User: How can a small helical binder hold a surface where acidic and basic side chains lie among small nonpolar ones? The target is a bacterial chromate reductase, and the minibinder has 63 residues.

Target: MAPVLGVIVGSVRAGRVGPKVARWFVRHAEADGRFDVRVLDLADVVLPLDLSGGDGPDAVAAWAGECDAFVLVTPEYNHGYPASLKLALDSVKHEWRGKPVGFVSYGGMAGGVRAVEQLRQVVAELHMVSVRDAVSFVRVKRAFDADGATPDEVAPDAADRMLGQLATWAGR

Starting binder: SVEMSPEEREIYRGYQAVYDAATREVRKYEDESPEGKAAWADFWAARRDARRYEREVAERRAQ

Backbone model:
């Protein structure tokens, strides 16, 4: 059985680009074939800010419990990652532990890498192992054509390396 | 970040210079103009070339 890769769409605001970026990555990961891919779009869940639990957090925990590895798809907001992504990570207590995590970031000229560096310390506290290679889409408004393909040849190469690292740590 | 020899670093600076120039070119034109589209094609090529060289150096060091 292929290991399960959980892909989290981290942004929730109206007009977000996250689903487009996630779709590109999911298609790439599915074509790669090392993982069975499962998507969680944070726009589809309700997570109480006070961490009181409930149906939303329970659904995220159940979903995360099925995953052997994770990829966080994230924009950079104000040099950081979205509040919605922090809330999701905080809402689940056990199901992250011991699992590898990678990043697909996007933004302007920095490609969201500052958000990724902040997330590395967060996921380390959750006892995850962040892998070294990450995918970064610079100038994301120009990063995809009408068919969802990218002219940025750096992205598929980085995705291949990241997926290899995730597979190694997932240990199947 | 890849450790580079002085020769490799000089070559890499050449790639970075092309990338920086391409970055300036895309700012000169409306994105949808013919000139803007050509400048964006150059931007993506320059990015590819710089990162490919960086990766080639990394692979040489691993051998």
């Amino acid at each position: 059985m292929a290991p399960v890769l959980g892909v989290i769409v981290g942004s929730v605001r109206a007009g977000r680009v996250g689903p487009k970026v996630a779709r590109w990555f999911v298609r790439h990961a599915e074509a790669d074939g090392r993982f069975d891919v499962r998507v969680l779009d944070l726009a589809d869940v309700v997570l109480p800010l006070d961490l009181s639990g409930g149906d939303g957090p329970d659904a995220v925990a159940a979903w995360a419990g099925e995953c052997d590895a994770f990829v966080l798809v994230t924009p950079e907001y104000n040099h950081g990652y979205p509040a919605s992504l922090k809330l999701a990570l905080d809402s689940v207590k056990h199901e992250w532990r011991g699992k590898p995590v990678g990043f697909v970031s996007y933004g302007g000229m920095a490609g969201g890498v500052r958000a990724v560096e902040q997330l590395r310390q967060v996921v380390a506290e959750l006892h995850m192992v962040s892998v070294r290679d990450a995918v970064s889409f610079v100038r994301v408004k120009r990063a995809f054509d009408a068919d969802g393909a990218t002219p940025d040849e750096v992205a598929p190469d980085a995705a291949d390396r990241m997926l290899g690292q995730l597979a190694t740590w997932a240990g199947r | 970040s890849v450790e580079m020899s002085p020769e490799e670093r000089e070559i890499y600076r050449g790639y970075q210079a092309v990338y920086d120039a391409a970055t300036r070119e895309v700012r000169k034109y409306e994105d949808e103009s013919p000139e803007g589209k050509a400048a964006w094609a150059d931007f993506w090529a320059a990015r590819r070339d710089a990162r490919r060289y960086e990766r080639e150096v990394a692979e040489r060091r691993a051998q």

Model: It must make up for the water it displaces from charged groups while fitting a site built from loops, a helix and a bit of strand. All structures and outcomes here are computed, and nothing is measured. Each variant is compared with the parent, the best design so far.

User: What do R52Y and R55M do in the binder's second helix?

Model: The start has no reliable pose, so the arginines' contacts are unknown. The variant comes out ahead in the prediction and becomes the parent. Tyr52 grazes the target's Glu153 and Asp157, and Met55 its Arg161, but such light contacts explain little.

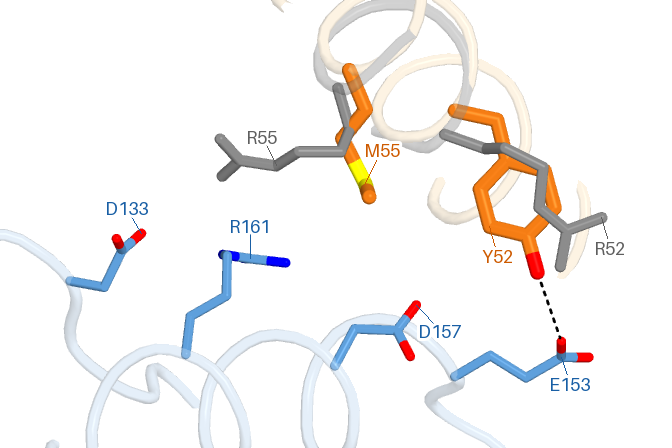
R55M and R52Y, with old side chains gray, new ones orange, and target Asp133, Glu153, Asp157 and Arg161 blue. Throughout, dashed lines are the polar contacts of just the one model drawn; the text counts only contacts that most of the models share.

User: And R51W, next door?

Model: Arg51 rests on target Val154, near the like charge of Arg161. Predicted binding is about unchanged, and the parent stays. Trp51 covers target Val154, Asp157, Ala158 and Arg161, while binder Met55 and Glu59 engage Arg161. Why this brings no gain is unclear.

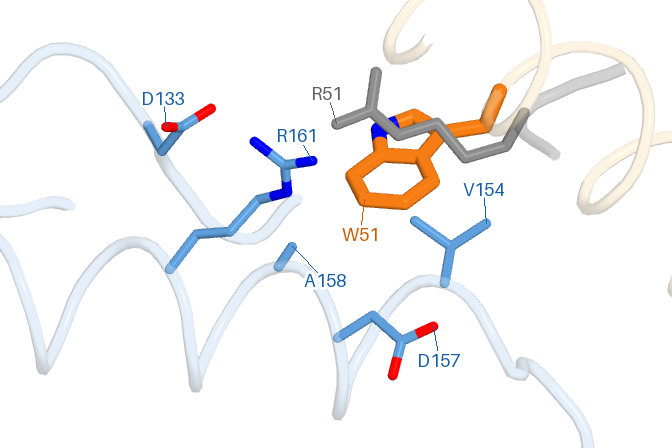
R51W beside target Val154, Asp157, Ala158 and Arg161.

User: What about D31Q with W40E?

Model: Asp31, in the binder's loop, forms a salt bridge with target Arg142. Trp40, in the second helix, lies against target Arg139 and Arg142. This variant ranks far lower and has no dependable pose. Losing the charge pair, the ring against the arginines, or both may be responsible.

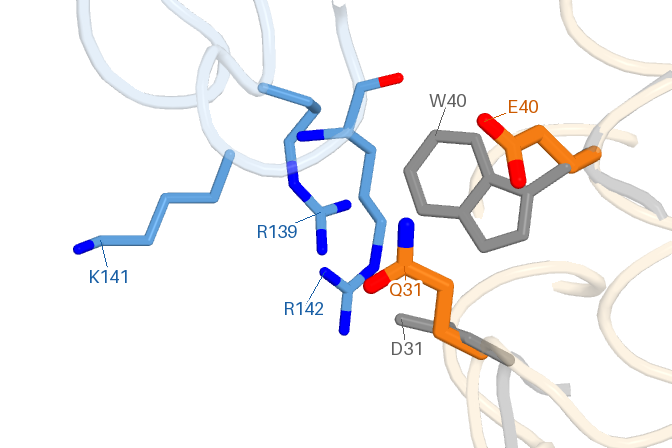
W40E and D31Q overlaid on the parent's pose, near target Arg139 and Arg142.

User: How do R47F and R51Q fare?

Model: Arg47 hydrogen-bonds to the target's Ser136 backbone, pairs with Asp152 and touches Val138 and Val154. Binder Arg51 also meets Val154. The swaps are predicted to destabilize the complex greatly, leaving no clear pose. Phenylalanine cannot make Arg47's polar bonds, a plausible cause, though neither swap is isolated.

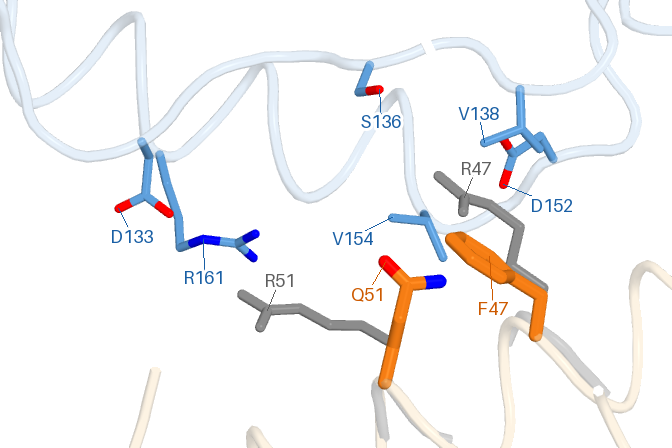
R47F and R51Q overlaid on the parent's pose, near target Ser136, Asp152 and Val154.

User: Suppose R27D is combined with Y52R?

Model: Arg27, in the first helix, sits near the positive target Arg139, and Tyr52 only brushes target Glu153 and Asp157. The pair is expected to enhance affinity and is carried forward. Asp27 now forms a salt bridge with Arg139, and the restored Arg52 with Glu153. Better charge matching at either position could explain the gain.

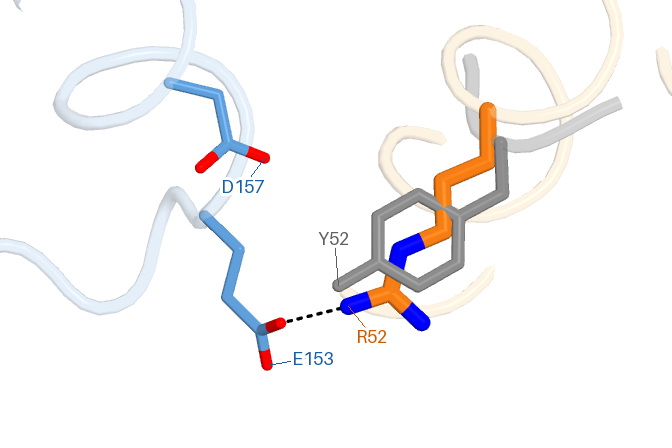
Y52R beside target Glu153 and Asp157.

User: What happens with W40L and W44R?

Model: Trp40 leans on target Arg139 and Arg142, and Trp44 on target Ala143, Pro151 and Asp152. The variant falls far behind in the prediction and cannot be placed reliably. The broad rings probably supply packing that these replacements cannot, though their shares are unresolved.

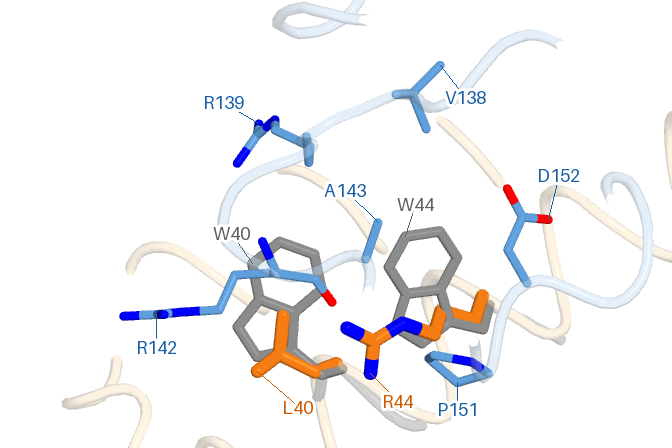
W44R and W40L overlaid on the parent's pose, near target Arg139, Arg142, Ala143 and Pro151.

User: And T23D with E59D?

Model: Thr23, in the first helix, touches target Met109, while Glu59 has no lasting contact. This variant is predicted to bind more tightly and becomes the parent. Asp23 keeps Met109 and adds a salt bridge and a backbone hydrogen bond with target Arg139. Binder Tyr19 also settles on Met109. Asp59 finds no steady partner, so position 23 seems the likelier contributor.

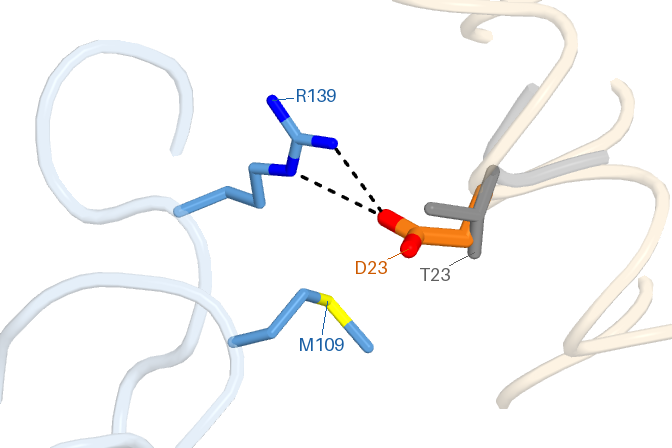
T23D beside target Met109 and Arg139.

User: What do R47E and R52V do?

Model: Arg47 holds the target's Ser136 backbone and Asp152, whereas Arg52 only skims target Glu153 in this parent. The variant ranks far lower, with no trustworthy pose. Glu47 would put a negative charge beside Asp152, which may matter more than losing Arg52.

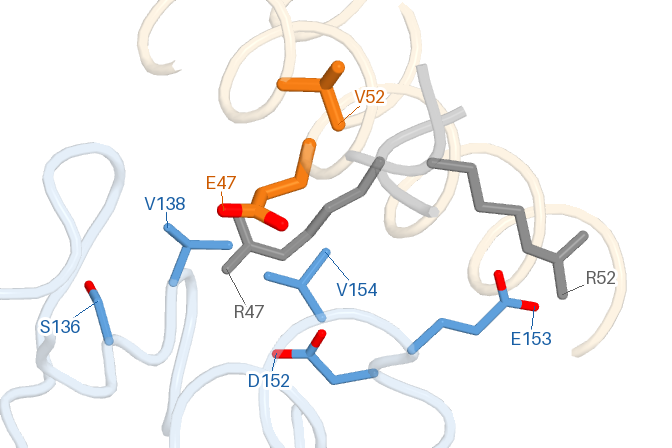
R47E and R52V with target Ser136, Asp152 and Glu153.

User: How about R51V alone?

Model: Arg51 still lies on target Val154, close to Arg161. The swap is predicted to stabilize the complex and is kept. Val51 retains the Val154 contact without the positive charge. Relief of repulsion may help, but tryptophan also removes that charge with no gain in an earlier parent, so size or context probably matters too.

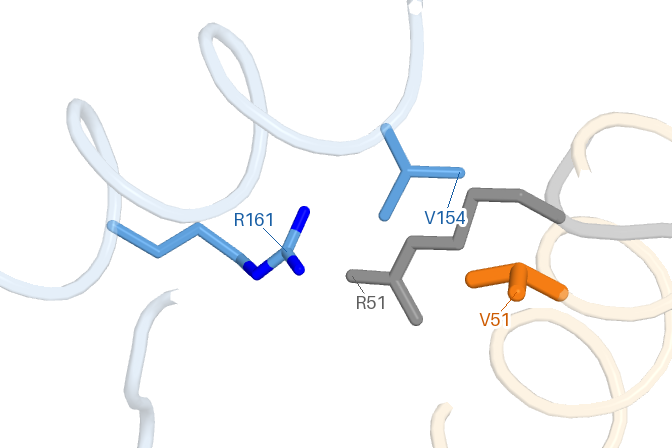
R51V beside target Val154 and Arg161.

User: What follows from D31L and R48Y?

Model: Asp31 pairs with target Arg142, and Arg48 with target Glu153. The prediction is roughly level, so the parent stays. Leu31 lies against Arg142, Tyr48 lies against Glu153 and Val154, and binder Arg52 loses its bridge to Glu153. Nonpolar packing may offset the lost charge pairs.

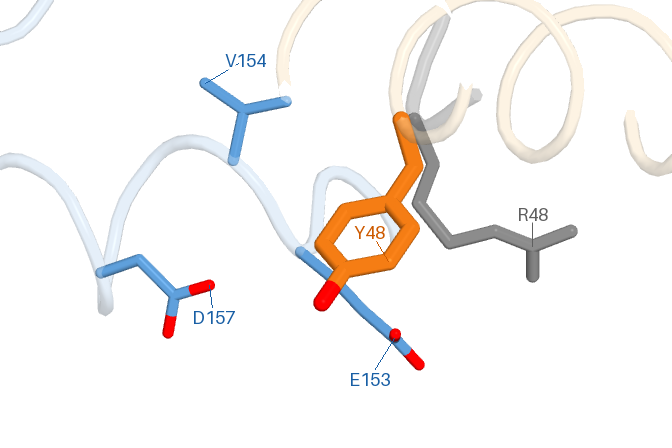
R48Y beside target Glu153, Val154 and Asp157.

User: And F43W, in the second helix?

Model: Phe43 nestles against target Met109, Val138 and Arg139. The swap is expected to reduce affinity sharply. Trp43 reaches the same residues, but binder Tyr19 and Asp23 lose Met109, and Asp23 loses its backbone hydrogen bond to Arg139. The larger ring seems to push the first helix away from the target.

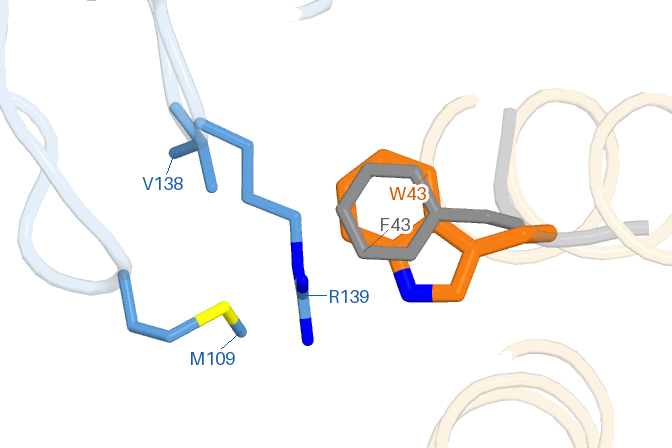
F43W beside target Met109, Val138 and Arg139.

User: What if F43W comes with M55R?

Model: Phe43 occupies that same patch, and Met55 rests on target Arg161. This variant comes out far behind in the prediction. The same first-helix contacts disappear, while Arg55 bridges to target Asp133 but lies against the positive Arg161. Given its effect alone, Trp43 is probably enough to explain the result.

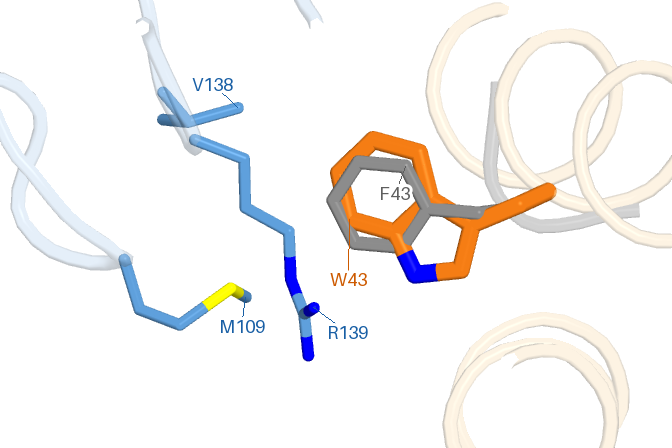
F43W in the paired variant, with target Met109, Val138 and Arg139.

User: Where do Y19Q and V51W lead?

Model: Tyr19 touches target Met109, and Val51 touches target Val154. The variant ranks higher and becomes the parent. Gln19 has no stable contact, and binder Asp31 stops packing against target Arg142, but Trp51 spreads over Val154, Asp157, Ala158 and Arg161 on the target's helix. That coverage may help, although Trp51 brings no gain in an earlier parent and Y19Q could contribute.

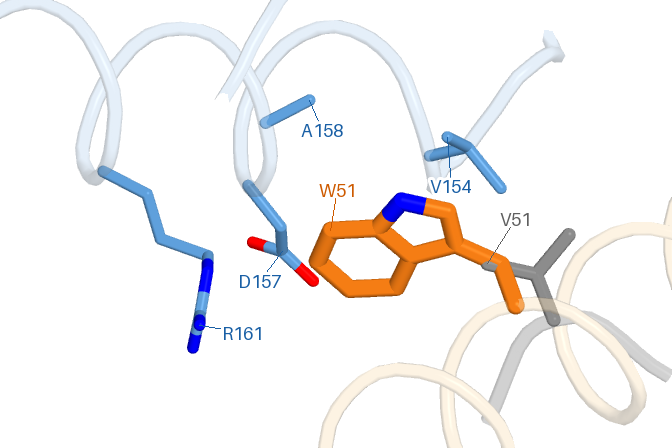
V51W beside target Val154, Asp157, Ala158 and Arg161.

User: What does W44F do?

Model: Trp44 covers target Ala143, Pro151 and Asp152. The variant is predicted to bind more weakly. Phe44 keeps Pro151 and Asp152 but misses Ala143. Binder Phe43 and Arg48 also lose packing against target Arg139 and Glu153, respectively, though binder Asp27 gains a bridge to Arg142. The smaller ring probably spans this patch less well.

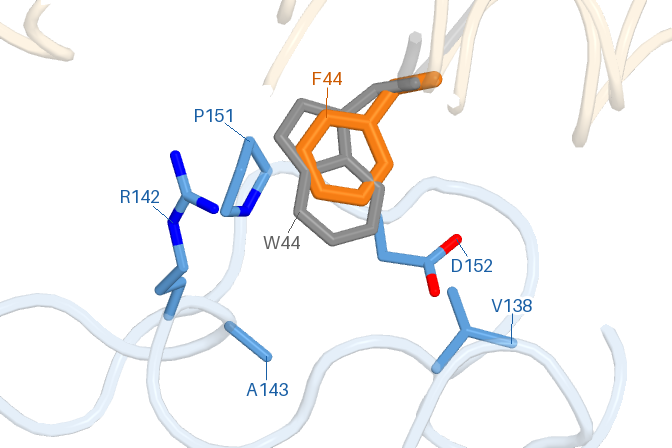
W44F beside target Ala143, Pro151 and Asp152.

User: And F43Y with D59E?

Model: Phe43 meets target Met109, Val138 and Arg139, and in this parent Asp59 forms a salt bridge with target Arg161. The pair ranks lower. Tyr43 loses Met109, and Glu59 only grazes Arg161. Binder Trp51 trades its Arg161 contact for a hydrogen bond to Asp157, while binder Asp31 regains packing against Arg142. A hydroxyl in a nonpolar spot, the lost bridge, or both could be the cost.

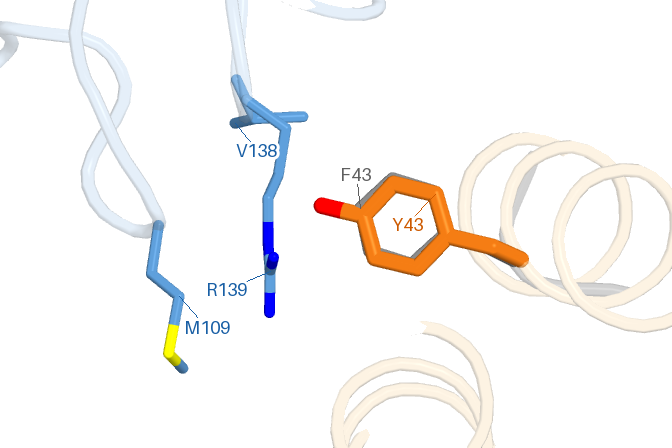
F43Y beside target Met109, Val138 and Arg139.

User: How do V26W and W51V compare with the parent?

Model: Val26, in the first helix, just reaches target Arg139, while Trp51 covers the target's helix. The swaps are expected to reduce affinity greatly, and no convincing pose emerges. Since an earlier parent accommodates Val51, crowding by Trp26 is a reasonable suspect, perhaps compounded by the lost coverage.

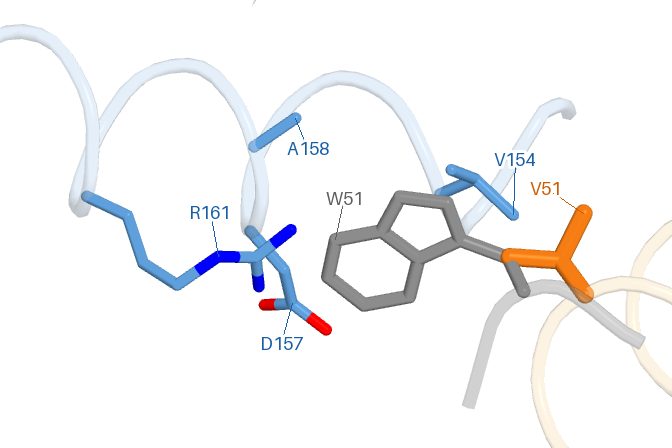
W51V with target Val154, Asp157, Ala158 and Arg161.

User: What about D23K and V26D?

Model: Asp23 touches target Met109 and bonds with Arg139, which Val26 hardly reaches. The variant is predicted to bind far more weakly. Lys23 lies against both target residues, putting its positive charge beside Arg139, while Asp26 bridges to Arg139 and Arg142. Binder Trp40 gains target Pro151, and Trp44 exchanges Ala143 for Val138. The new bridges apparently cannot make up for the charge reversal and shifted packing.

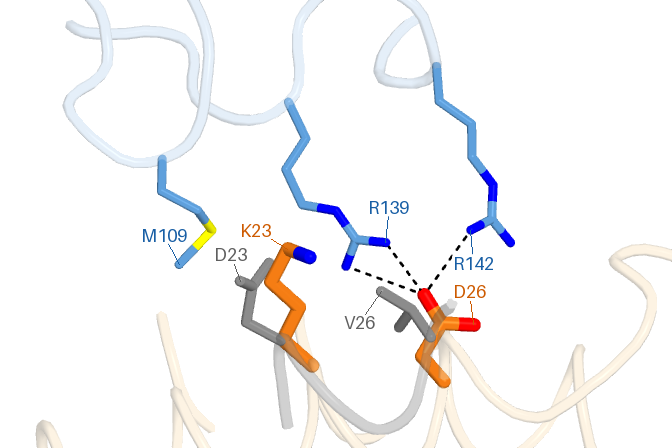
D23K and V26D beside target Met109, Arg139 and Arg142.

User: And D31E with R48Y?

Model: Asp31 pairs with target Arg142, and Arg48 with target Glu153. Expected affinity hardly moves, and the parent stays. Glu31 preserves its bridge. Tyr48 lies on target Glu153 and Val154 and hydrogen-bonds to Asp157, while binder Arg52 loses its bridge to Glu153. The gains and losses may cancel.

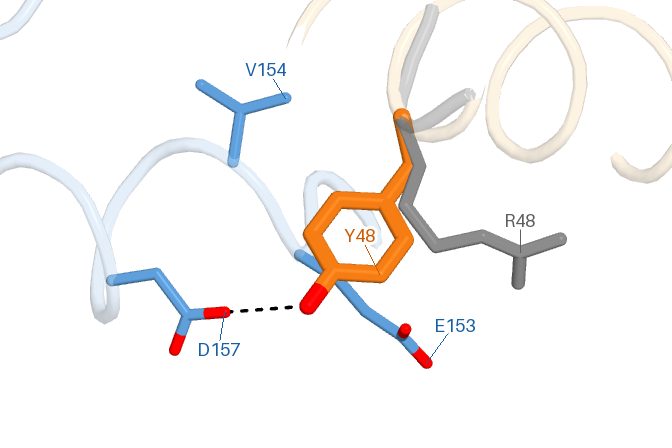
R48Y with target Glu153, Val154 and Asp157.

User: Which design is best overall?

Model: The one carrying Y19Q, T23D, R27D, R51W, R55M and E59D relative to the start. It ranks far higher than the start, and its interface is predicted with confidence.

Final binder: SVEMSPEEREIYRGYQAVQDAADREVDKYEDESPEGKAAWADFWAARRDAWRYEMEVADRRAQ

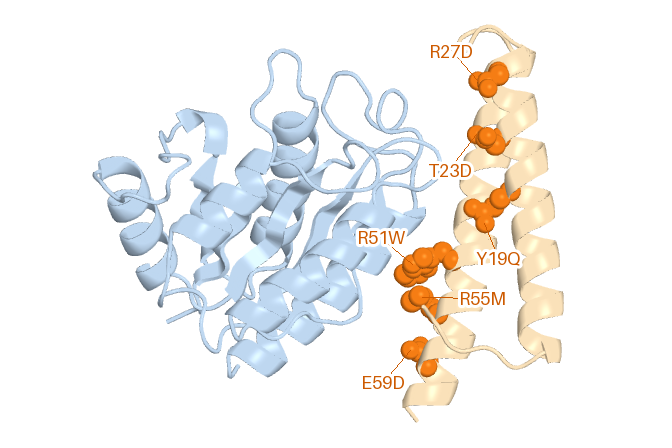
The whole final complex, with the target pale blue, the binder pale orange and side chains that differ from the start as orange spheres.

User: What does this target want from a binder?

Model: The predictions favor an aromatic core bordered by matched charges. On the binder's second helix, Trp40 lies against target Arg139 and Arg142, Phe43 against Met109 and Val138, and Trp44 across Ala143 and Pro151. Single swaps suggest that ring size matters, with phenylalanine preferred over tryptophan at 43 and the reverse at 44. Binder Arg47 adds bonds to the target's Ser136 backbone and Asp152, although its importance, like that of Trp40, is inferred from paired swaps.

Around the core, the predictions favor acids at binder positions 23 and 27 facing target Arg139, and nonpolar side chains at 51 and 55 along the target's helix, with Asp59 near target Arg161. Binder Asp31, Arg48 and Arg52 form salt bridges that appear replaceable by packing. The things to avoid are positive charge facing Arg139, extra bulk at 43 and possibly 26, and the loss of Arg47 or the tryptophans at 40 and 44.